Side chains at an antibody interface with 3-hydroxyacyl-CoA dehydrogenase

Target, 3-hydroxyacyl-CoA dehydrogenase from an Actinomycetes bacterium (possibly one domain): MESKTMSPGEIAPTDASRELAFIAPAIIEVIEGARSVTQLGGLINEDVYQTLRRRAIEQATLRRERGLKPASYPKVTVTNIHQELQRPGLIDSIVLLRIKNRTRAMTVRLEHRIGRWLATAITVL

Starting antibody Fv: VH: EVKLEESGGGLVQPGGSLKLSCAASGFSFNDGASSWVRQTPDKRLELVAATDWSGPEKYYPDSVKGRFTISRDRAKNTLYLQMSSLKSEDTAMYYCTRPGGYQSSGMEYWGQGTLVTVSA VL: DIVMTQSQKFMSTSVGDRVTVTCKASQNVIFYLAWYQQKPGQSPKGLIYSADYRHSGVPDRFIGSGSGTDFTLTISNVQSGDLAEYFCQQELTDNKTFGAGTKLELK

Here is the predicted structure of the unmutated complex.
Amino acid sequence: MESKTMSPGEIAPTDASRELAFIAPAIIEVIEGARSVTQLGGLINEDVYQTLRRRAIEQATLRRERGLKPASYPKVTVTNIHQELQRPGLIDSIVLLRIKNRTRAMTVRLEHRIGRWLATAITVL
Amino acid sequence: EVKLEESGGGLVQPGGSLKLSCAASGFSFNDGASSWVRQTPDKRLELVAATDWSGPEKYYPDSVKGRFTISRDRAKNTLYLQMSSLKSEDTAMYYCTRPGGYQSSGMEYWGQGTLVTVSA
Amino acid sequence: DIVMTQSQKFMSTSVGDRVTVTCKASQNVIFYLAWYQQKPGQSPKGLIYSADYRHSGVPDRFIGSGSGTDFTLTISNVQSGDLAEYFCQQELTDNKTFGAGTKLELK
Repeated sequence: MESKTMSPGEIAPTDASRELAFIAPAIIEVIEGARSVTQLGGLINEDVYQTLRRRAIEQATLRRERGLKPASYPKVTVTNIHQELQRPGLIDSIVLLRIKNRTRAMTVRLEHRIGRWLATAITVL
Repeated sequence: EVKLEESGGGLVQPGGSLKLSCAASGFSFNDGASSWVRQTPDKRLELVAATDWSGPEKYYPDSVKGRFTISRDRAKNTLYLQMSSLKSEDTAMYYCTRPGGYQSSGMEYWGQGTLVTVSA
Repeated sequence: DIVMTQSQKFMSTSVGDRVTVTCKASQNVIFYLAWYQQKPGQSPKGLIYSADYRHSGVPDRFIGSGSGTDFTLTISNVQSGDLAEYFCQQELTDNKTFGAGTKLELK
């Protein structure tokens, strides 16, 4: 990948596509039990962390009660990212994902915190 | 042209206090994240304070938490580091930093530094 | 804390050579990795952010690469002005820890 440059003195917290392309599939992997929620530390706030931890535990409990094996990594493909800039450093987004042969939607709120985008709210539809 | 100029360093005894200043031209501290990084005599670098462009969110490592405070004066376009309860381990060159046009924490611009020496 | 390890403290080179500085993170930092250059007697300067993006004014011969835990800074066609110390830094967690540095010296 070719390195890029930006103009001096410009702050442009308006695009989180690279972050969303990583975070959205990773959230699905956490919920499905294939990825530890701790691997998202630094990318999610405490509220999102606790939500994902709770959902992952619930899914793991259901698998154990049904005698099912832990989930393998699901094949997750981001098919569309829509970002709405609410203000500099605040994005509300919708990510469309293909999981197996179904399309799911995820909403992610991102806030720019100390030089990076941080997911502060999520909803998996 | 972006310029950062630190001042306020000096020799201080253990337990003492100093307030560092960083005057900026060519950009506004209100436009992006800002931080203080120190370089100890062995050349190691450590982030000691950071703040975001828009809010009260601040970061301090455990080594300085409760002793150092980052702040800024919007009218003067100046970033501050209030240091108290100084220890010999705090001896370092202190730099203020900020990113360029990209919003990652990449610290593109650094000032010339101001030396803090904590010695009995 | 995420520990950033630069296994080579010193590297010797000649003008015109290609050198590769390595940096290993103790945990997955994805693409949140920066590189800095510090010439003797000067303050550090940003070279690379987000693993492979050059800051404005950084020559094309500085190339950042890697993801996850293993990262490199490659300097092609080394110039005498590239004789400096190079630091990596993870940008994923708030403490944004630095490597201990790799000093590039003329052979």

The site had two parts. The light chain covered a helix bearing Arg18, Glu19 and Phe22, along with nearby Gly42 and Leu43, while both chains met a hairpin running from His112 to Trp117. Antibody residues are labelled heavy or light and numbered sequentially along each chain; unlabelled residues are the target's. All structures and binding effects here were computed, so they are plausible guesses rather than measurements. Each mutant was built from, and compared with, the best design so far, called the reference.

1. Heavy Asp31Glu was combined with light Glu91Asp and light Thr93Ser. The heavy aspartate had no stable partner, and both light residues grazed Arg116. The predicted effect on binding was an improvement, and this mutant became the reference. Heavy Glu31 rested against Pro88, while heavy Tyr102 gained contacts with Gly89, His112 and Trp117. That added packing probably helped, though no single mutation could be credited.

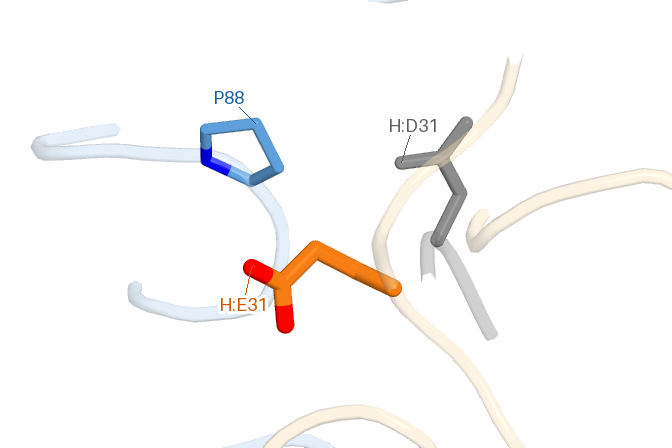
Heavy Asp31Glu beside Pro88, with the old binder laid onto the new pose (old side chain gray, new orange, target residues blue). These views use one predicted model apiece and draw its polar contacts as dashes; some don't hold up in repeat predictions, and the text doesn't count them.

2. Light Tyr53Gln and light Lys96Thr replaced a tyrosine lying against Lys4 and a lysine that hydrogen-bonded to the Ile114 backbone, close to the like-charged Arg116. Where these were made, predicted affinity fell sharply, and the reference stayed. No reliable pose emerged. Losing either contact may have outweighed any relief of charge repulsion.

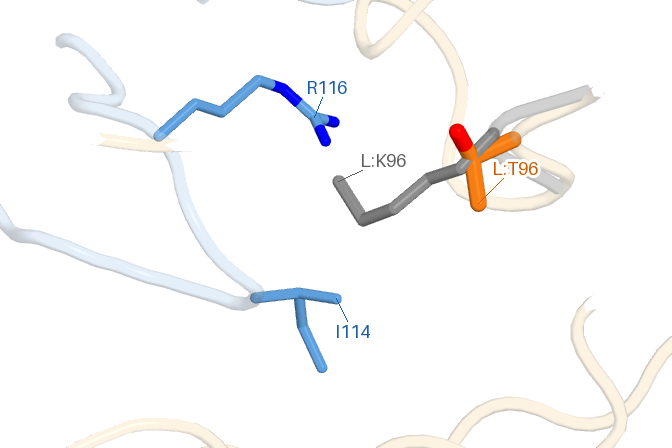
Light Lys96Thr near Ile114 and Arg116, laid onto the earlier pose.

3. Heavy Pro99Asn changed a CDR-H3 residue with no lasting target contact. After this mutation, predicted affinity was higher, and it was carried forward. The asparagine only brushed His112 and Gly115, but the pose shifted. Removing proline's backbone constraint may have let the loop settle better.

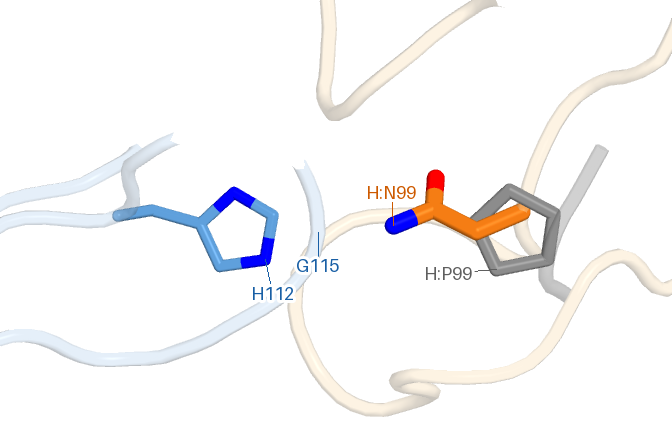
Heavy Pro99Asn with His112 and Gly115.

4. Heavy Trp53His accompanied heavy Tyr102Phe. The tryptophan had no consistent partner; the tyrosine nestled among Pro88, Gly89, His112 and Trp117. The computed effect on binding was an improvement, and both were kept. Phenylalanine preserved those contacts, and histidine hydrogen-bonded to the Pro88 backbone. The pose shifted, adding hydrogen bonds from heavy Gln103 to His112 and heavy Ser104 to Glu19, while heavy Asp52 lost its bond to Ile114. The new bonds plausibly contributed, but the mutations were not tested separately.

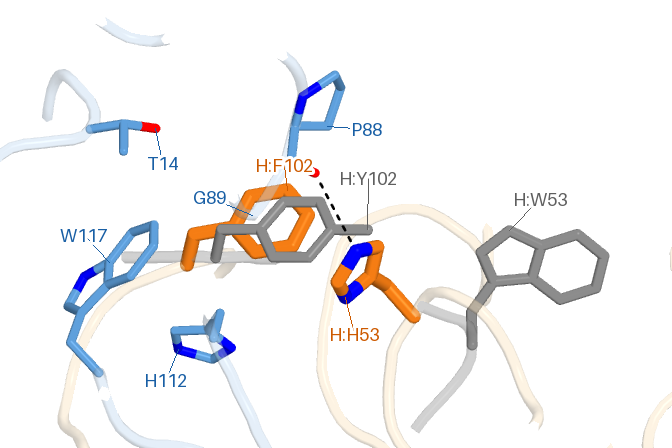
Heavy Tyr102Phe and heavy Trp53His with Pro88, Gly89, His112 and Trp117.

5. Heavy Ser104Thr and light Asp52Trp altered the serine bonded to Glu19 and an aspartate that formed a salt bridge with Arg18 and touched Ser3 and Lys4. With these mutations, modelled affinity slipped, and neither was kept. In a different pose, tryptophan lay against Arg18 and Phe22, and threonine had left Glu19. The new packing apparently did not repay the lost polar contacts.

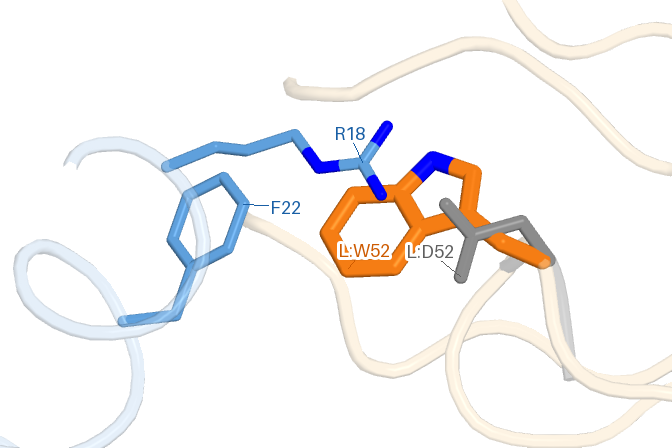
Light Asp52Trp with Arg18 and Phe22, the old binder laid onto the new pose.

6. Heavy Gln103Ser shortened a residue whose backbone hydrogen-bonded to His112. Afterwards, predicted affinity was about the same, so the reference stood. Serine made the same bond, which suggested that the glutamine side chain added little.

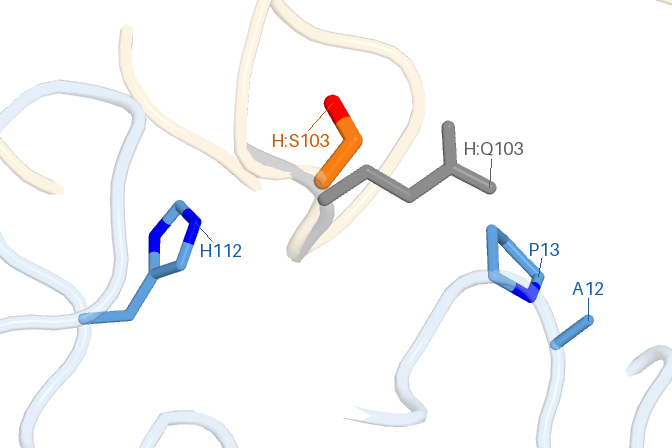
Heavy Gln103Ser with Ala12, Pro13 and His112.

7. Light Phe31Asp, light Asp52Thr and light Leu92Glu came together. The phenylalanine had covered Arg18 and Glu19, the aspartate had paired with Arg18, and the leucine had leaned on Gly42 and Leu43. The predicted effect on binding was a large reduction, and the mutant was dropped. It could not be placed with confidence, perhaps because it put charges at hydrophobic contacts while removing a salt bridge.

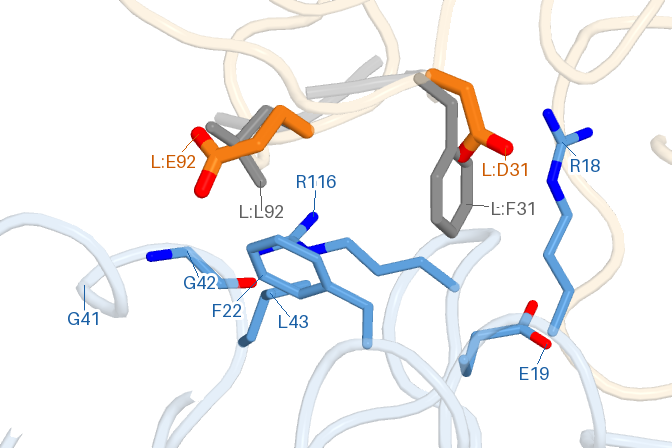
Light Leu92Glu and light Phe31Asp on the earlier pose, near Arg18, Glu19, Gly42 and Leu43.

8. Heavy Lys58Ser and light Ile30Leu replaced a lysine that skimmed Ile114 and an isoleucine seated against Phe22 and Leu43. Where these were made, computed affinity dropped steeply, leaving the reference unchanged. The serine had no steady partner, and the leucine kept Phe22 but lost Leu43. Isoleucine's branching may have fitted better, although these modest contact changes did not fully explain so large a loss.

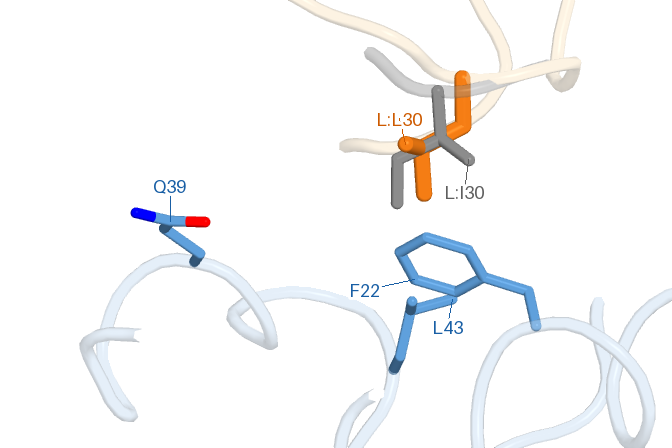
Light Ile30Leu with Phe22, Gln39 and Leu43.

9. Heavy Ser104Lys joined light Phe31Tyr and light Arg54Ser. The serine had bonded to Glu19, the phenylalanine had covered Arg18 and Glu19, and the arginine had held Ser3 through Thr5. After these mutations, predicted affinity was far lower, and all were discarded. Without a dependable pose, the cause was unclear; crowding near the helix was one possibility.

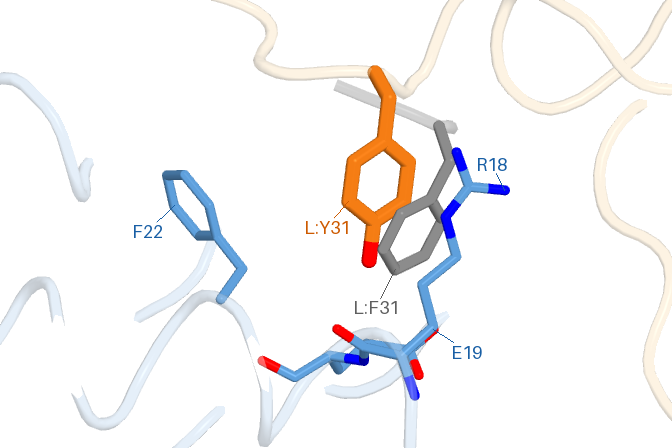
Light Phe31Tyr with Arg18, Glu19 and Phe22.

10. Heavy Asp52Asn, heavy Phe102Gly and light Ile30Leu changed, respectively, a marginal neighbor of His112 and Ile114, the ring beside Pro88 and Trp117, and the contact with Phe22 and Leu43. The modelled effect on binding was a large reduction, so the reference remained. No convincing pose was found. Losing the ring was a likely cause, though light Ile30Leu had also appeared in mutant 8.

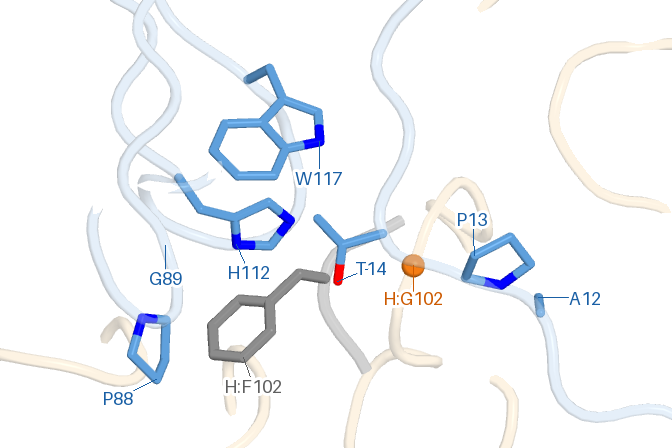
Heavy Phe102Gly on the earlier pose, with Pro88, Gly89, His112 and Trp117.

11. Heavy Ala50Gln, heavy Glu57Arg and light Leu92Ile replaced an alanine grazing Ile114, a glutamate against Arg113, and the leucine on Gly42 and Leu43. With these in place, predicted affinity plunged, and none was retained. The pose was uncertain. Repulsion from Arg113 or a poor steric fit at either other position could have been responsible.

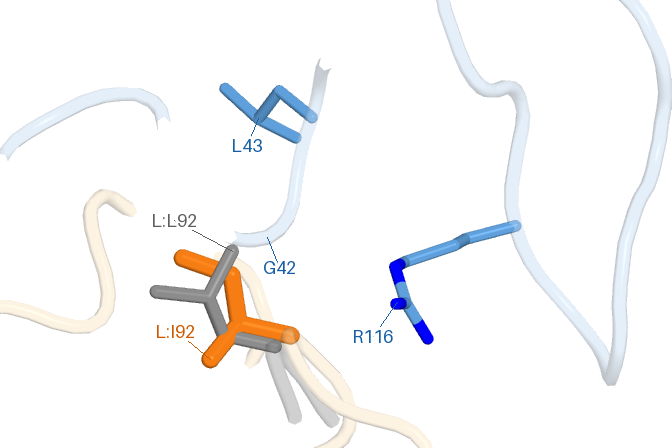
Light Leu92Ile on the earlier pose, with Gly42, Leu43 and Arg116.

12. Heavy Pro56Asp was paired with heavy Gln103Ser. The proline had no regular target contact, and the glutamine's backbone bonded to His112. After both mutations, predicted affinity was higher, giving a new reference. The aspartate found no partner, the serine merely brushed Asp15, and contacts with Glu19 and Lys4 were lost elsewhere, so contacts did not explain the gain. Since the serine alone had been neutral, heavy Pro56Asp seemed to matter, by itself or in combination.

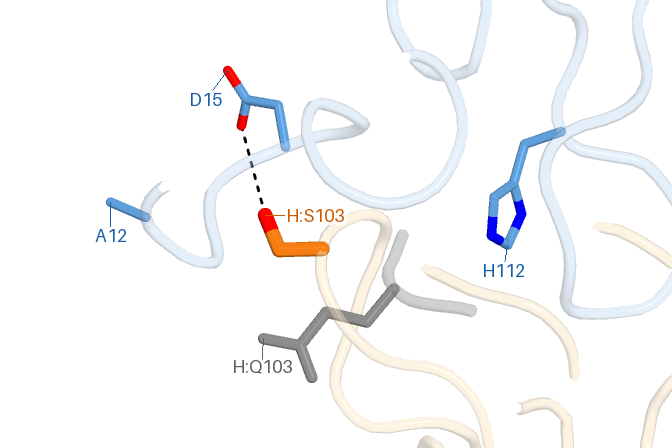
Heavy Gln103Ser with Ala12, Asp15 and His112.

13. Light Asp52Ala and light Leu92Asp changed the partner of Arg18 and the leucine against Gly42 and Leu43. The expected effect on binding was a large reduction, and the reference held. No trustworthy pose resulted. As in mutant 7, removing a salt bridge while putting an acid beside Leu43 was probably costly.

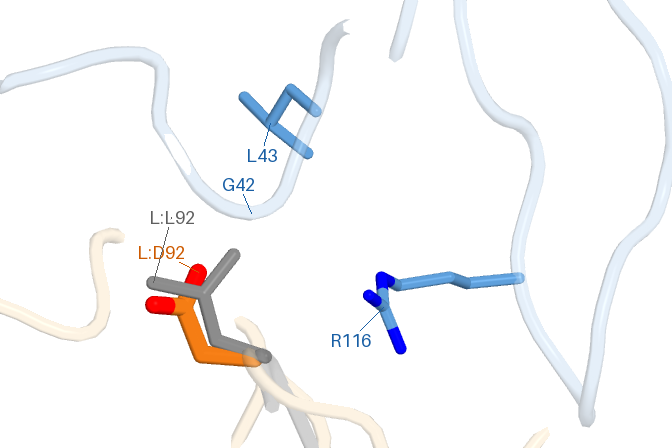
Light Leu92Asp on the earlier pose, with Gly42, Leu43 and Arg116.

14. Heavy Phe102Ser alone replaced the ring among Pro88, Gly89, His112 and Trp117. Where it was made, predicted affinity fell a long way, and phenylalanine was retained. The pose shifted, and serine only skimmed Ile11 through Thr14. Tyrosine and phenylalanine had both occupied this patch, so aromatic bulk appeared to anchor the loop.

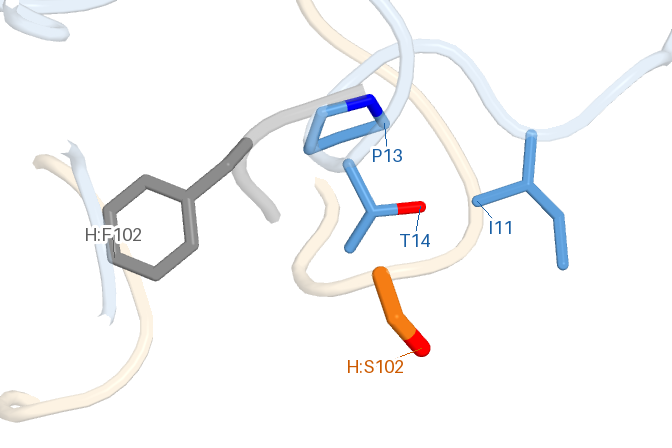
Heavy Phe102Ser with Ile11, Pro13 and Thr14, the old binder laid onto the new pose.

15. Heavy Ser103Gly, light Asp91Asn and light Ser93Asp altered residues in faint contact, the first with Asp15 and the others with Arg116. Afterwards, computed affinity was about the same, and the mutant was not adopted. Glycine brushed Pro13, and both light residues still only grazed Arg116, suggesting tolerant, peripheral positions.

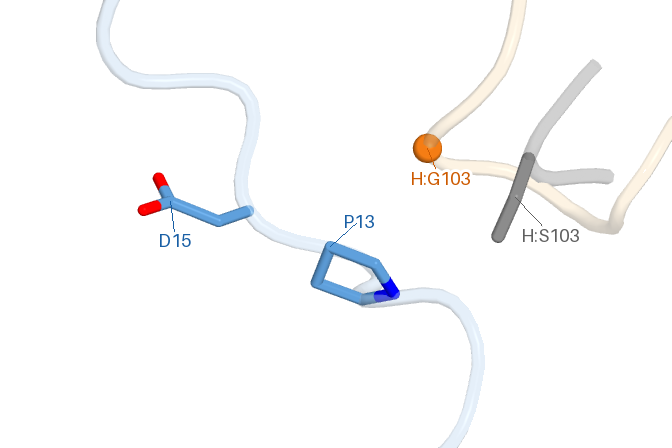
Heavy Ser103Gly with Pro13 and Asp15.

16. Light Asp52Glu lengthened the acid paired with Arg18. With this mutation, predicted affinity was essentially preserved, and the reference was unchanged. Glutamate kept the salt bridge and also lay against Arg18, implying that charge mattered more than length.

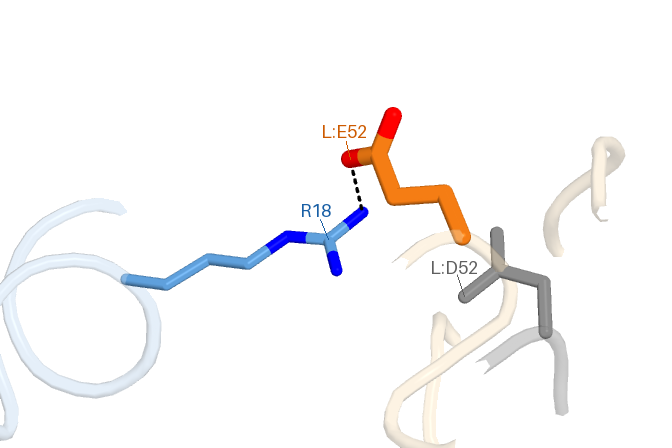
Light Asp52Glu with Arg18.

The best design was mutant 12, predicted to bind far better than the start. It carried Asp31Glu, Trp53His, Pro56Asp, Pro99Asn, Tyr102Phe and Gln103Ser in the heavy chain, and Glu91Asp and Thr93Ser in the light chain.

Final sequence: VH: EVKLEESGGGLVQPGGSLKLSCAASGFSFNEGASSWVRQTPDKRLELVAATDHSGDEKYYPDSVKGRFTISRDRAKNTLYLQMSSLKSEDTAMYYCTRNGGFSSSGMEYWGQGTLVTVSA VL: DIVMTQSQKFMSTSVGDRVTVTCKASQNVIFYLAWYQQKPGQSPKGLIYSADYRHSGVPDRFIGSGSGTDFTLTISNVQSGDLAEYFCQQDLSDNKTFGAGTKLELK

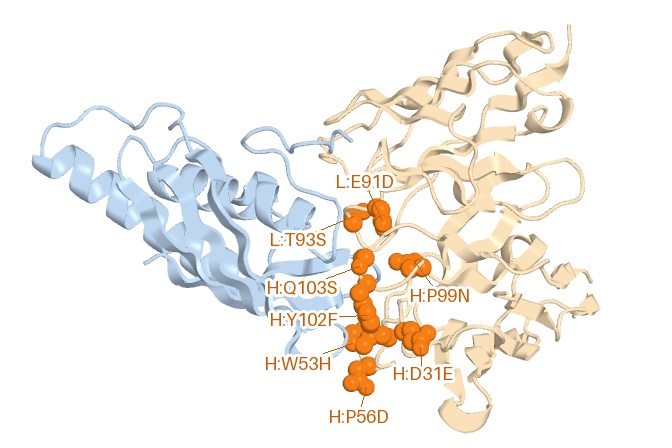
The final complex, with the target pale blue, the binder pale orange and side chains differing from the start as orange spheres.

The predictions favored, most clearly, an aromatic ring at heavy 102 against Pro88, Gly89, His112 and Trp117. They also preferred asparagine to proline at heavy 99, and accepted either acid at light 52 opposite Arg18. Evidence from combined mutations, which was less certain, supported a hydrogen-bonding histidine at heavy 53, aspartate at heavy 56, hydrophobic light Ile30, light Phe31 and light Leu92 over the helix and Leu43, and heavy Glu57 and light Lys96 at the hairpin. Light Asp94 paired with Arg116 but was never varied, while heavy 103 tolerated small residues. The predictions disfavored shrinking heavy 102, and combinations that removed the acid at light 52 or charged, or even subtly reshaped, the hydrophobic light-chain contacts.